The target is bacterial dihydrofolate reductase.

Target sequence: MSEIVLVVAIADNGVIGRRGAIPWHISEDLKRFKALTLGHTIVMGRKTWDSLPKKPLPGRVNVVVTRQTDWQAEGAITASSLGKATAGTSGTVMVIGGAEIYERALPLASRIELTEVHKAFDGDARFELDRTGWHETAREDHVTPDGLRYSYVTLTR

Starting nanobody, numbered sequentially: EVQLVESGGGLVQPGRSLTLSCAASGFTSSINLMGWYRQAPGKQRELVAAIQTRGTAYADSVKGRFTISRDNAKNSIYLQMNSLRPEDTALYYCAAYVRRTEKEYWGQGTQVTVSS

The predicted pose of the binder on its target:
């Protein structure tokens, strides 16, 4: 039985990305992302794959969801749908974006490892997270050296 | 000395089976992810099957035909390859990732050739 977990950072205005990149820099959130995802299968869309600074991400099975049948990437598994990506995997599946993949995965997810970025940012990728029916089971509040506030939040159902 | 040694490759007819083995030796830290990759001539190296603490994953092209397994006592992984096709012809590599050191290790590969 596969557990599906979203790993996502969302700004105050719902922005998750701009021009294929994250518009903020929080080095501790990058470390947390690595700690959460190491040892698990990670599932992403092709745009997110293209944005990775190093690919595949080491120590994790990288699965890219794309309908392009001739698409290949070194070190990645290709799946034609989110459903096939999750069916081909046992254990926990960490969904890491982008917006379309988050939207498709949300109805199937049992946990969200959320980073709340407490500032509005300009961006062209958004994810509206309706928290109805979710329970907040953990919260850690943080601030960067430059004064950007952020929180790690675990949502379960 | 850290080593991954693959064995079990060979020439087989379509529809037949092979079992690949990968023995890991010289590791002082736990191996967190092991897997089988393959590279056919002119193609990128692709992940075929992986085994990790929390489960397994398979490429769509091999699901239902290939099975990865691990023997922790022997520090080894295996790839059972059934119903082999000419398209499975490739150099097969074993790889391991150690989280403590953040290092990847690769074997030298074992050739699998499926030819009628």
């Amino acid at each position: 039985m596969s557990e599906i977990v979203l790993v996502v950072a969302i700004a105050d205005n719902g922005v998750i990305g701009r021009r294929g990149a994250i518009p903020w820099h929080i080095s501790e959130d990058l470390k947390r992302f690595k700690a959460l995802t190491l040892g698990h299968t990670i599932v992403m869309g092709r745009k997110t794959w293209d944005s990775l600074p190093k690919k595949p991400l080491p120590g994790r099975v990288n699965v890219v969801v794309t309908r392009q049948t001739d698409w290949q990437a070194e070190g990645a598994i290709t799946a034609s749908s989110l459903g096939k990506a999750t069916a081909g995997t046992s254990g926990t599946v960490m969904v890491i974006g982008g917006a379309e993949i988050y939207e498709r995965a949300l109805p199937l997810a049992s946990r969200i490892e959320l980073t709340e970025v407490h500032k509005a940012f300009d961006g062209d990728a958004r994810f509206e997270l309706d928290r109805t029916g979710w329970h907040e089971t953990a919260r850690e509040d943080h601030v960067t050296p430059d004064g950007l506030r952020y929180s790690y939040v675990t949502l379960t159902r | 000395e850290v080593q991954l040694v693959e064995s079990g490759g060979g020439l087989v007819q379509p529809g037949r089976s092979l079992t690949l083995s990968c023995a890991a030796s010289g590791f002082t830290s736990s191996i967190n992810l092991m897997g089988w990759y393959r590279q056919a001539p002119g193609k990128q190296r692709e992940l075929v099957a992986a085994i990790q603490t929390r489960g397994t994953a398979y490429a769509d092209s091999v699901k239902g035909r290939f099975t990865i397994s691990r023997d922790n006592a022997k520090n080894s992984i295996y790839l059972q390859m059934n119903s082999l096709r000419p398209e499975d012809t490739a150099l097969y590599y074993c790889a391991a990732y150690v989280r403590r050191t953040e290092k990847e290790y690769w074997g030298q590969g074992t050739q699998v050739t499926v030819s009628s």

All structures and binding effects here are computed, not measured.

## Mutant 1

Q: Would a nanobody carrying Gly55 to Tyr bind the target more or less tightly than the starting design?

A: Far less tightly, by prediction. Gly55, in CDR2, only grazes target Ser90, and the mutant cannot be placed reliably on the target. The loop may need glycine's small size or flexibility. The starting design remains the parent sequence, on which the next mutant is built.

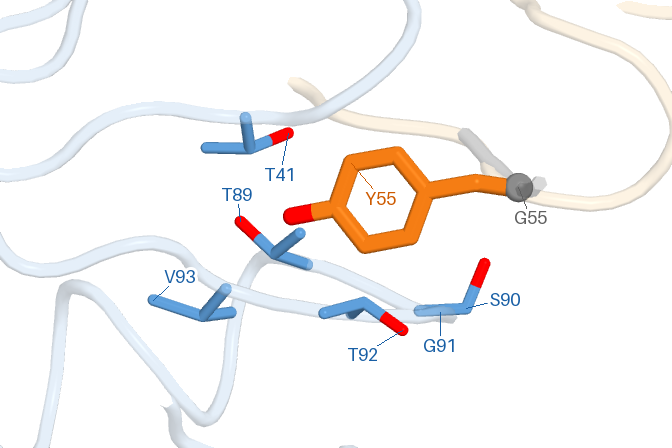
Gly55 to Tyr, overlaid on the parent's pose near target Ser90 and Gly91, with the old residue gray, the new orange and the target's residues blue. Here and below, any dashes link polar atoms that lie close in one sampled model; the discussion ignores those that don't recur across predictions.

## Mutant 2

Q: Is the nanobody a worse binder after Leu33 to Gln and Tyr97 to Phe?

A: Yes, it is predicted to bind worse. In CDR1, Leu33 rests against target Gly59, Arg60 and Val61, whereas Gln keeps only Arg60, adding a hydrogen bond to its backbone. In CDR3, Phe97 retains tyrosine's contacts with target Leu38, Pro58 and Gly59. Either the reduced packing or the missing hydroxyl could be responsible.

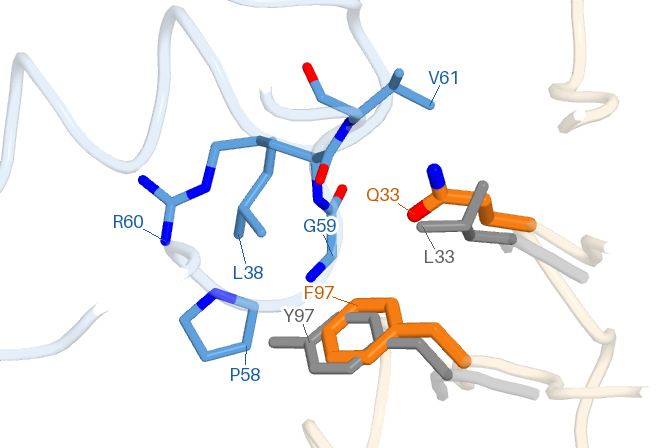
Leu33 to Gln and Tyr97 to Phe, with target Leu38 and Pro58 through Val61.

## Mutant 3

Q: Do Arg54 to Asn and Tyr97 to Arg together strengthen, weaken or preserve binding?

A: They weaken it greatly, by this estimate, and no dependable pose emerges. Binder Arg54 only brushes target Ser90 and Gly91, while Tyr97 covers a largely nonpolar patch. A charge may suit that patch poorly, though the pair does not isolate this effect.

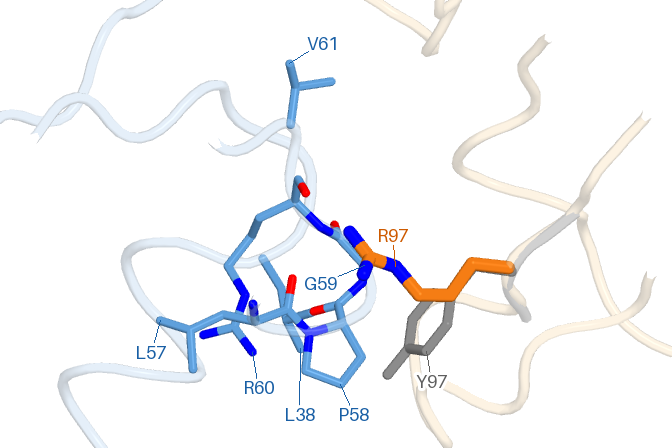
Tyr97 to Arg, overlaid on the parent's pose near target Leu38, Pro58 and Gly59.

## Mutant 4

Q: Gain, loss or no change from Gln52 to Asn with Tyr58 to Leu?

A: A large predicted loss. Binder Gln52 lies against target His40 and Val61 and hydrogen-bonds to Thr41, while binder Tyr58 skims target Ile77 and Gly88. The shorter Asn may not reach its partners, but the mutant's placement is too uncertain to show which mutation matters.

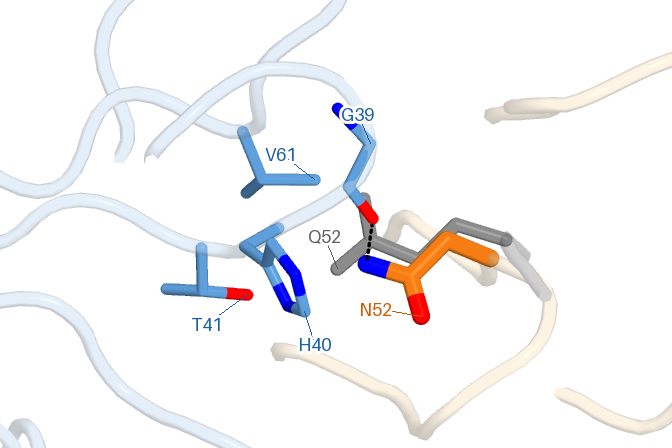
Gln52 to Asn, with target His40, Thr41 and Val61.

## Mutant 5

Q: Is Arg54 to Tyr a favourable change for binding?

A: It is predicted to be neutral. The ring settles against target Gly39 and His40, replacing arginine's faint contact with Ser90 and Gly91. Extra contact need not bring a benefit, and the parent sequence stays unchanged.

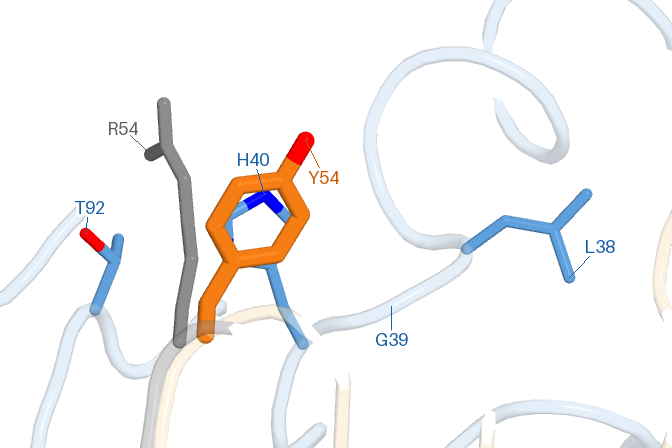
Arg54 to Tyr, with target Gly39 and His40.

## Mutant 6

Q: Does Tyr97 to Phe alone make a stronger binder than the parent sequence?

A: No, a far weaker one in the prediction. Binder Tyr97 lies on target Leu38, Pro58 and Gly59, and without its hydroxyl no trustworthy pose is found. That suggests the hydroxyl matters, although no hydrogen bond is seen to explain why.

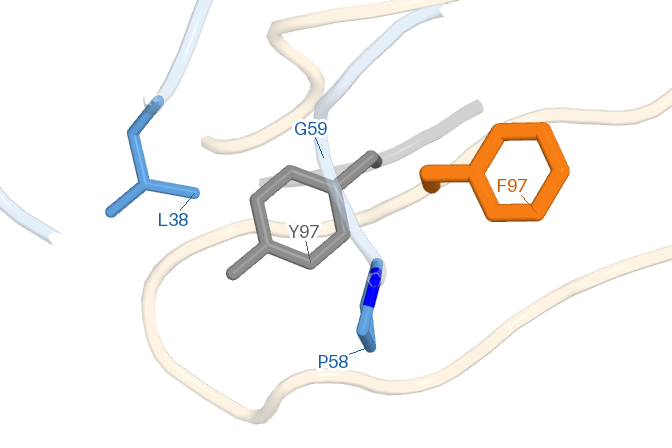
Tyr97 to Phe, with target Leu38, Pro58 and Gly59.

## Mutant 7

Q: Would a mutant combining Arg54 to Gln and Tyr97 to Phe bind better or worse?

A: Worse than the parent sequence, as modelled. Binder Gln54 stays marginal beside target Ser90 and Gly91. Phe97 keeps target Leu38 and Gly59 but loses Pro58, while binder Ala50 picks up target Val61. The contacts do not explain why Phe97 fares less badly in pairs than alone.

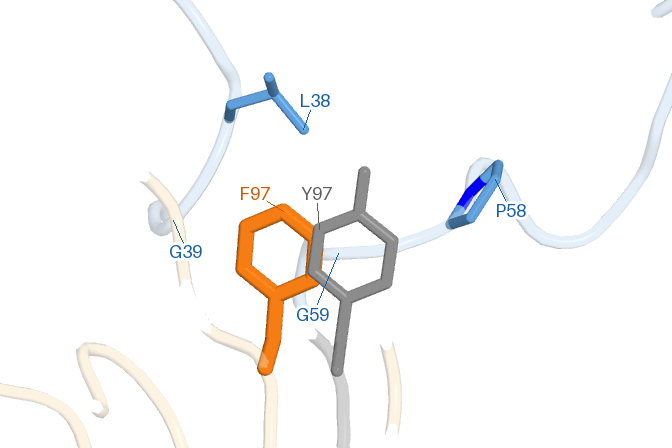
Tyr97 to Phe, with target Leu38, Gly39, Pro58 and Gly59.

## Mutant 8

Q: Is the nanobody a worse binder after Gln52 to Leu?

A: No, it is predicted to bind far better. Leu gives up the hydrogen bond to target Thr41, keeps His40 and Val61, and adds Gly39. Binder Thr53 now hydrogen-bonds to the backbone of target Gly39 through both backbone and side chain, and binder Gln44 leans on target Glu74. A nonpolar side chain probably suits the surface around Val61 and helps seat CDR2. This mutant becomes the parent sequence.

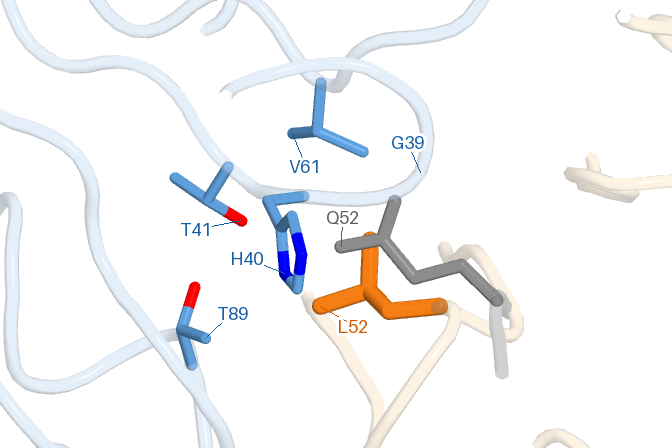
Gln52 to Leu, with target Gly39, His40, Thr41 and Val61.

## Mutant 9

Q: Does Glu102 to Arg strengthen, weaken or preserve binding?

A: It weakens it sharply, by this estimate. Glu102, in CDR3, forms a salt bridge with Lys34 on a target helix, whereas Arg finds no lasting partner. Reversing the charge removes that attraction and may add repulsion.

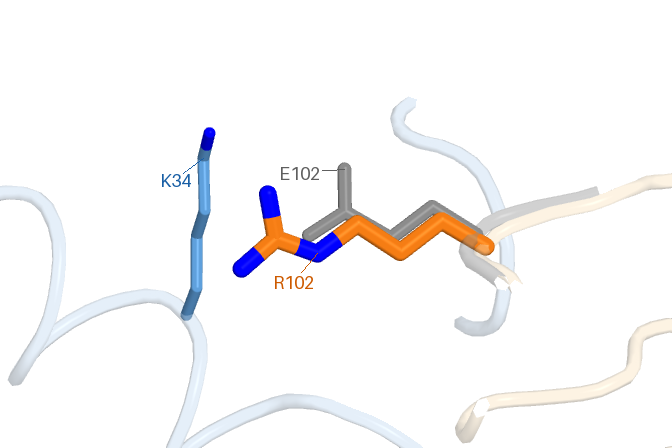
Glu102 to Arg, with target Lys34.

## Mutant 10

Q: Gain, loss or no change from Leu52 to Thr with Gly55 to Asn?

A: A large computed loss, leaving the pose unresolved. Thr may be too short and polar to replace Leu against target Gly39, His40 and Val61. Asn may also crowd the loop near target Ser90 and Gly91, so either mutation could contribute.

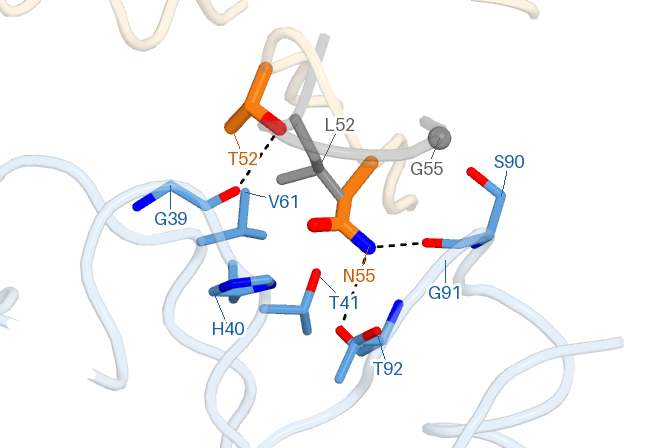
Leu52 to Thr and Gly55 to Asn, with target His40, Val61, Ser90 and Gly91.

## Mutant 11

Q: Is Asn32 to Leu with Arg54 to Asp a favourable change?

A: Yes, the prediction favours it. Binder Asn32 hardly meets target Gly39, but Leu nestles against both Leu38 and Gly39. Where binder Arg54 grazes target Gly91 and Thr92, Asp sits against Gly91 and hydrogen-bonds to Thr92's backbone and side chain. The backbone of binder Thr56 also bonds to target Thr89.

These gains apparently outweigh the contacts that binder Leu33, Thr53 and Glu104 lose with target Gly59, His40 and Pro58, respectively. Both mutations enter the parent sequence, their separate contributions unknown.

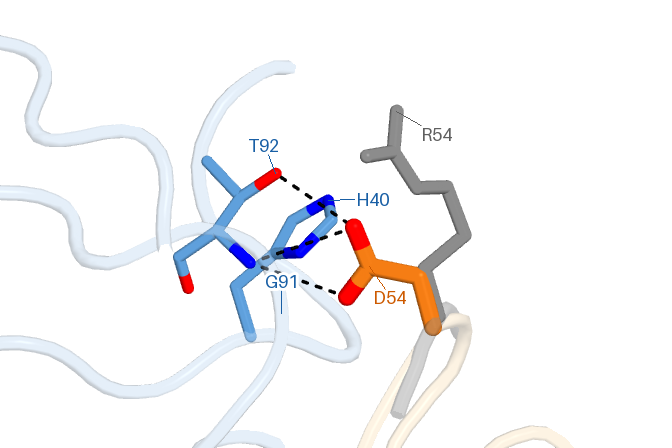
Arg54 to Asp, with target His40, Gly91 and Thr92.

## Mutant 12

Q: Does Ala57 to Tyr make a stronger binder than the parent sequence?

A: Yes, stronger as modelled. Ala reaches only target Val61, while Tyr spans Val61, Ile77 and Gly88, plausibly burying more nonpolar surface. Binder Thr53 regains target His40, and Asp54 fits against target Thr92. Although binder Leu32 leaves target Gly39 and Gln44 leaves target Glu74, Tyr57 is carried forward.

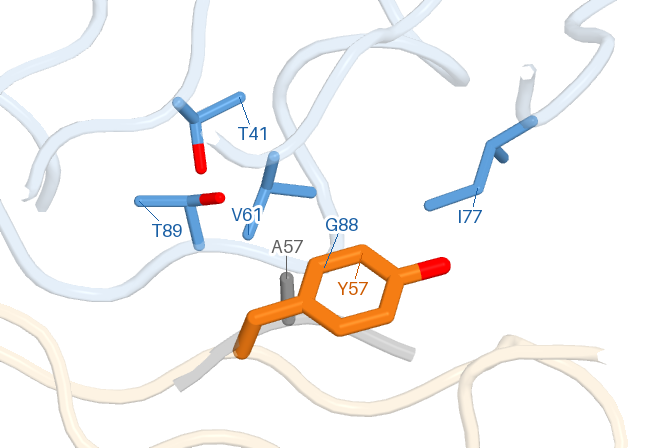
Ala57 to Tyr, with target Val61, Ile77 and Gly88.

## Mutant 13

Q: Would a mutant pairing Tyr97 to Gln with Glu104 to Ser hold the target more or less firmly than the parent sequence does?

A: Less firmly, by prediction. Binder Gln97 keeps target Pro58 and Gly59 and hydrogen-bonds to the latter's backbone, but loses Leu38. Binder Leu32 regains target Gly39, while Leu33 loses target Arg60. Neither Glu nor Ser at 104 holds a steady contact, so the missing ring is the likelier, though unproven, cause.

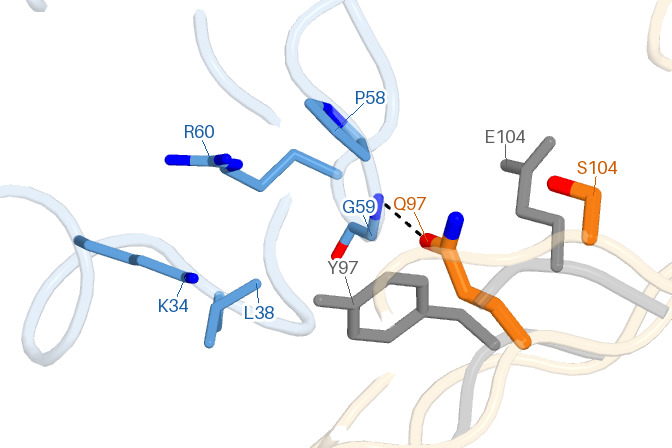
Tyr97 to Gln and Glu104 to Ser, with target Leu38, Pro58 and Gly59.

## Mutant 14

Q: Is the nanobody a worse binder after Thr56 to Arg?

A: No, predicted binding is about the same. The side-chain hydrogen bond to target Ser90 disappears, but those from the binder's backbone persist, suggesting that the backbone does the work here. The parent sequence keeps Thr56.

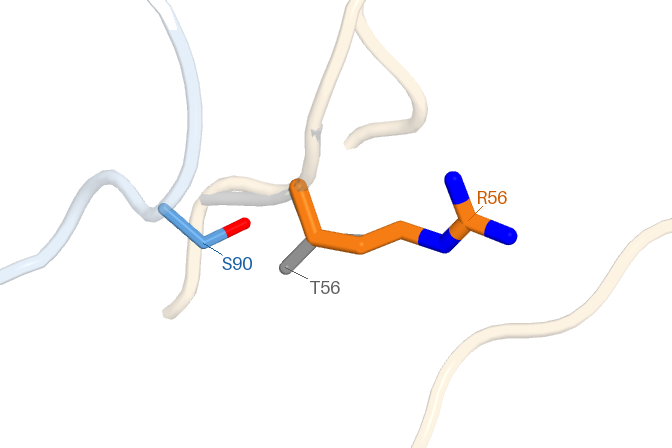
Thr56 to Arg, with target Ser90.

## Mutant 15

Q: Do Asp54 to Arg and Tyr57 to Ala together strengthen, weaken or preserve binding?

A: They weaken it, by this estimate. Arg forfeits the hydrogen bonds to target Thr92, and Ala keeps target Val61 but not Ile77 or Gly88. Binder Thr53 also lets go of target Gly39 and His40. New framework contacts, from Tyr37 to target Gly75 and from Gln44 to target Gln72 and Glu74, apparently cannot compensate.

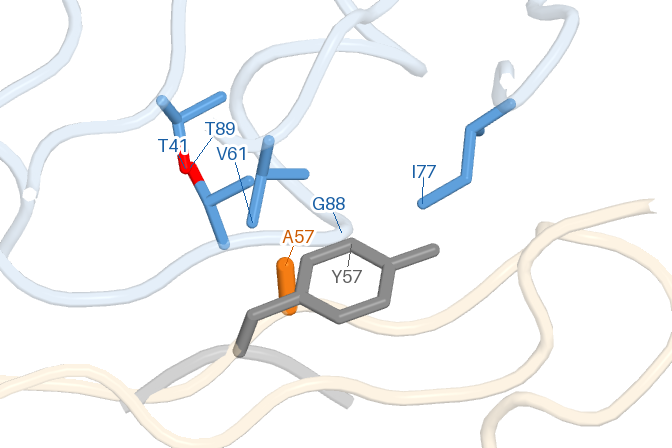
Tyr57 to Ala, with target Val61, Ile77 and Gly88.

## Mutant 16

Q: Gain, loss or no change from Tyr57 to Ser?

A: A predicted loss. Ser trades the ring's coverage of target Val61, Ile77 and Gly88 for a hydrogen bond to Thr89. Binder Leu32, Leu47 and Leu52 pick up target Gly39, Ile77 and His40, respectively, but binder Thr53 loses its hold on Gly39 and His40. Like Ala, Ser seems too small for this patch.

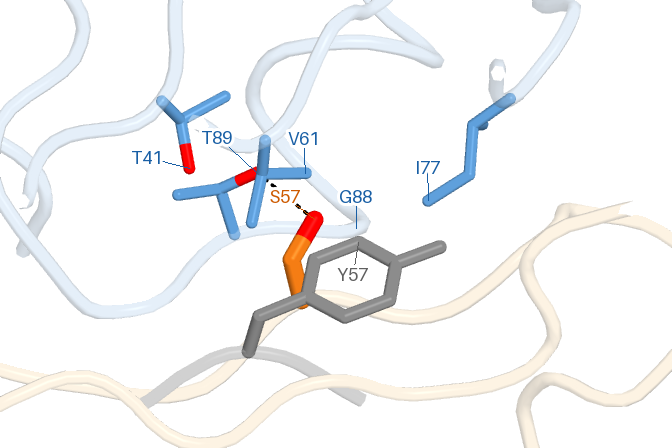
Tyr57 to Ser, with target Val61, Ile77, Gly88 and Thr89.

## What the predictions favour

The best design is mutant 12, which carries Asn32 to Leu, Gln52 to Leu, Arg54 to Asp and Ala57 to Tyr. It is predicted to bind far better than the start, with a confidently modelled interface.

Final sequence: EVQLVESGGGLVQPGRSLTLSCAASGFTSSILLMGWYRQAPGKQRELVAAILTDGTYYADSVKGRFTISRDNAKNSIYLQMNSLRPEDTALYYCAAYVRRTEKEYWGQGTQVTVSS

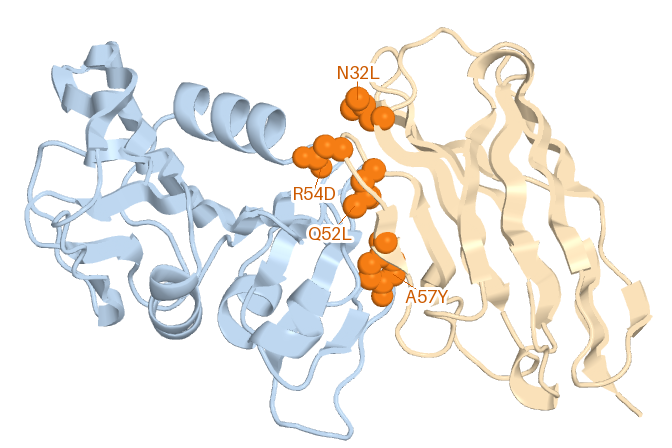
The final complex, with the target pale blue, the binder pale orange and the changed side chains as orange spheres.

The predictions favour nonpolar bulk near target Val61, with Leu at binder position 52 and a large ring, Tyr, at 57. Leu52 has no steady contact in the final model, so its benefit may partly lie in positioning CDR2. Around target Leu38, they favour binder Tyr97 and Leu32, the latter tested only together with Asp54.

Polar contacts complete the interface. Binder Glu102 supplies a negative charge for target Lys34, Asp54 accepts hydrogen bonds from target Thr92, and the backbones of binder Thr53, Thr56 and Tyr58 pair with target Gly39, Ser90 and Gly88.

The predictions argue against enlarging binder Gly55, shrinking Tyr57, reversing the charge at 102 or replacing Tyr97, even with Phe. They also discourage trading nonpolar packing for a new hydrogen bond at binder positions 33, 57 and 97, although only 57 is tested that way alone.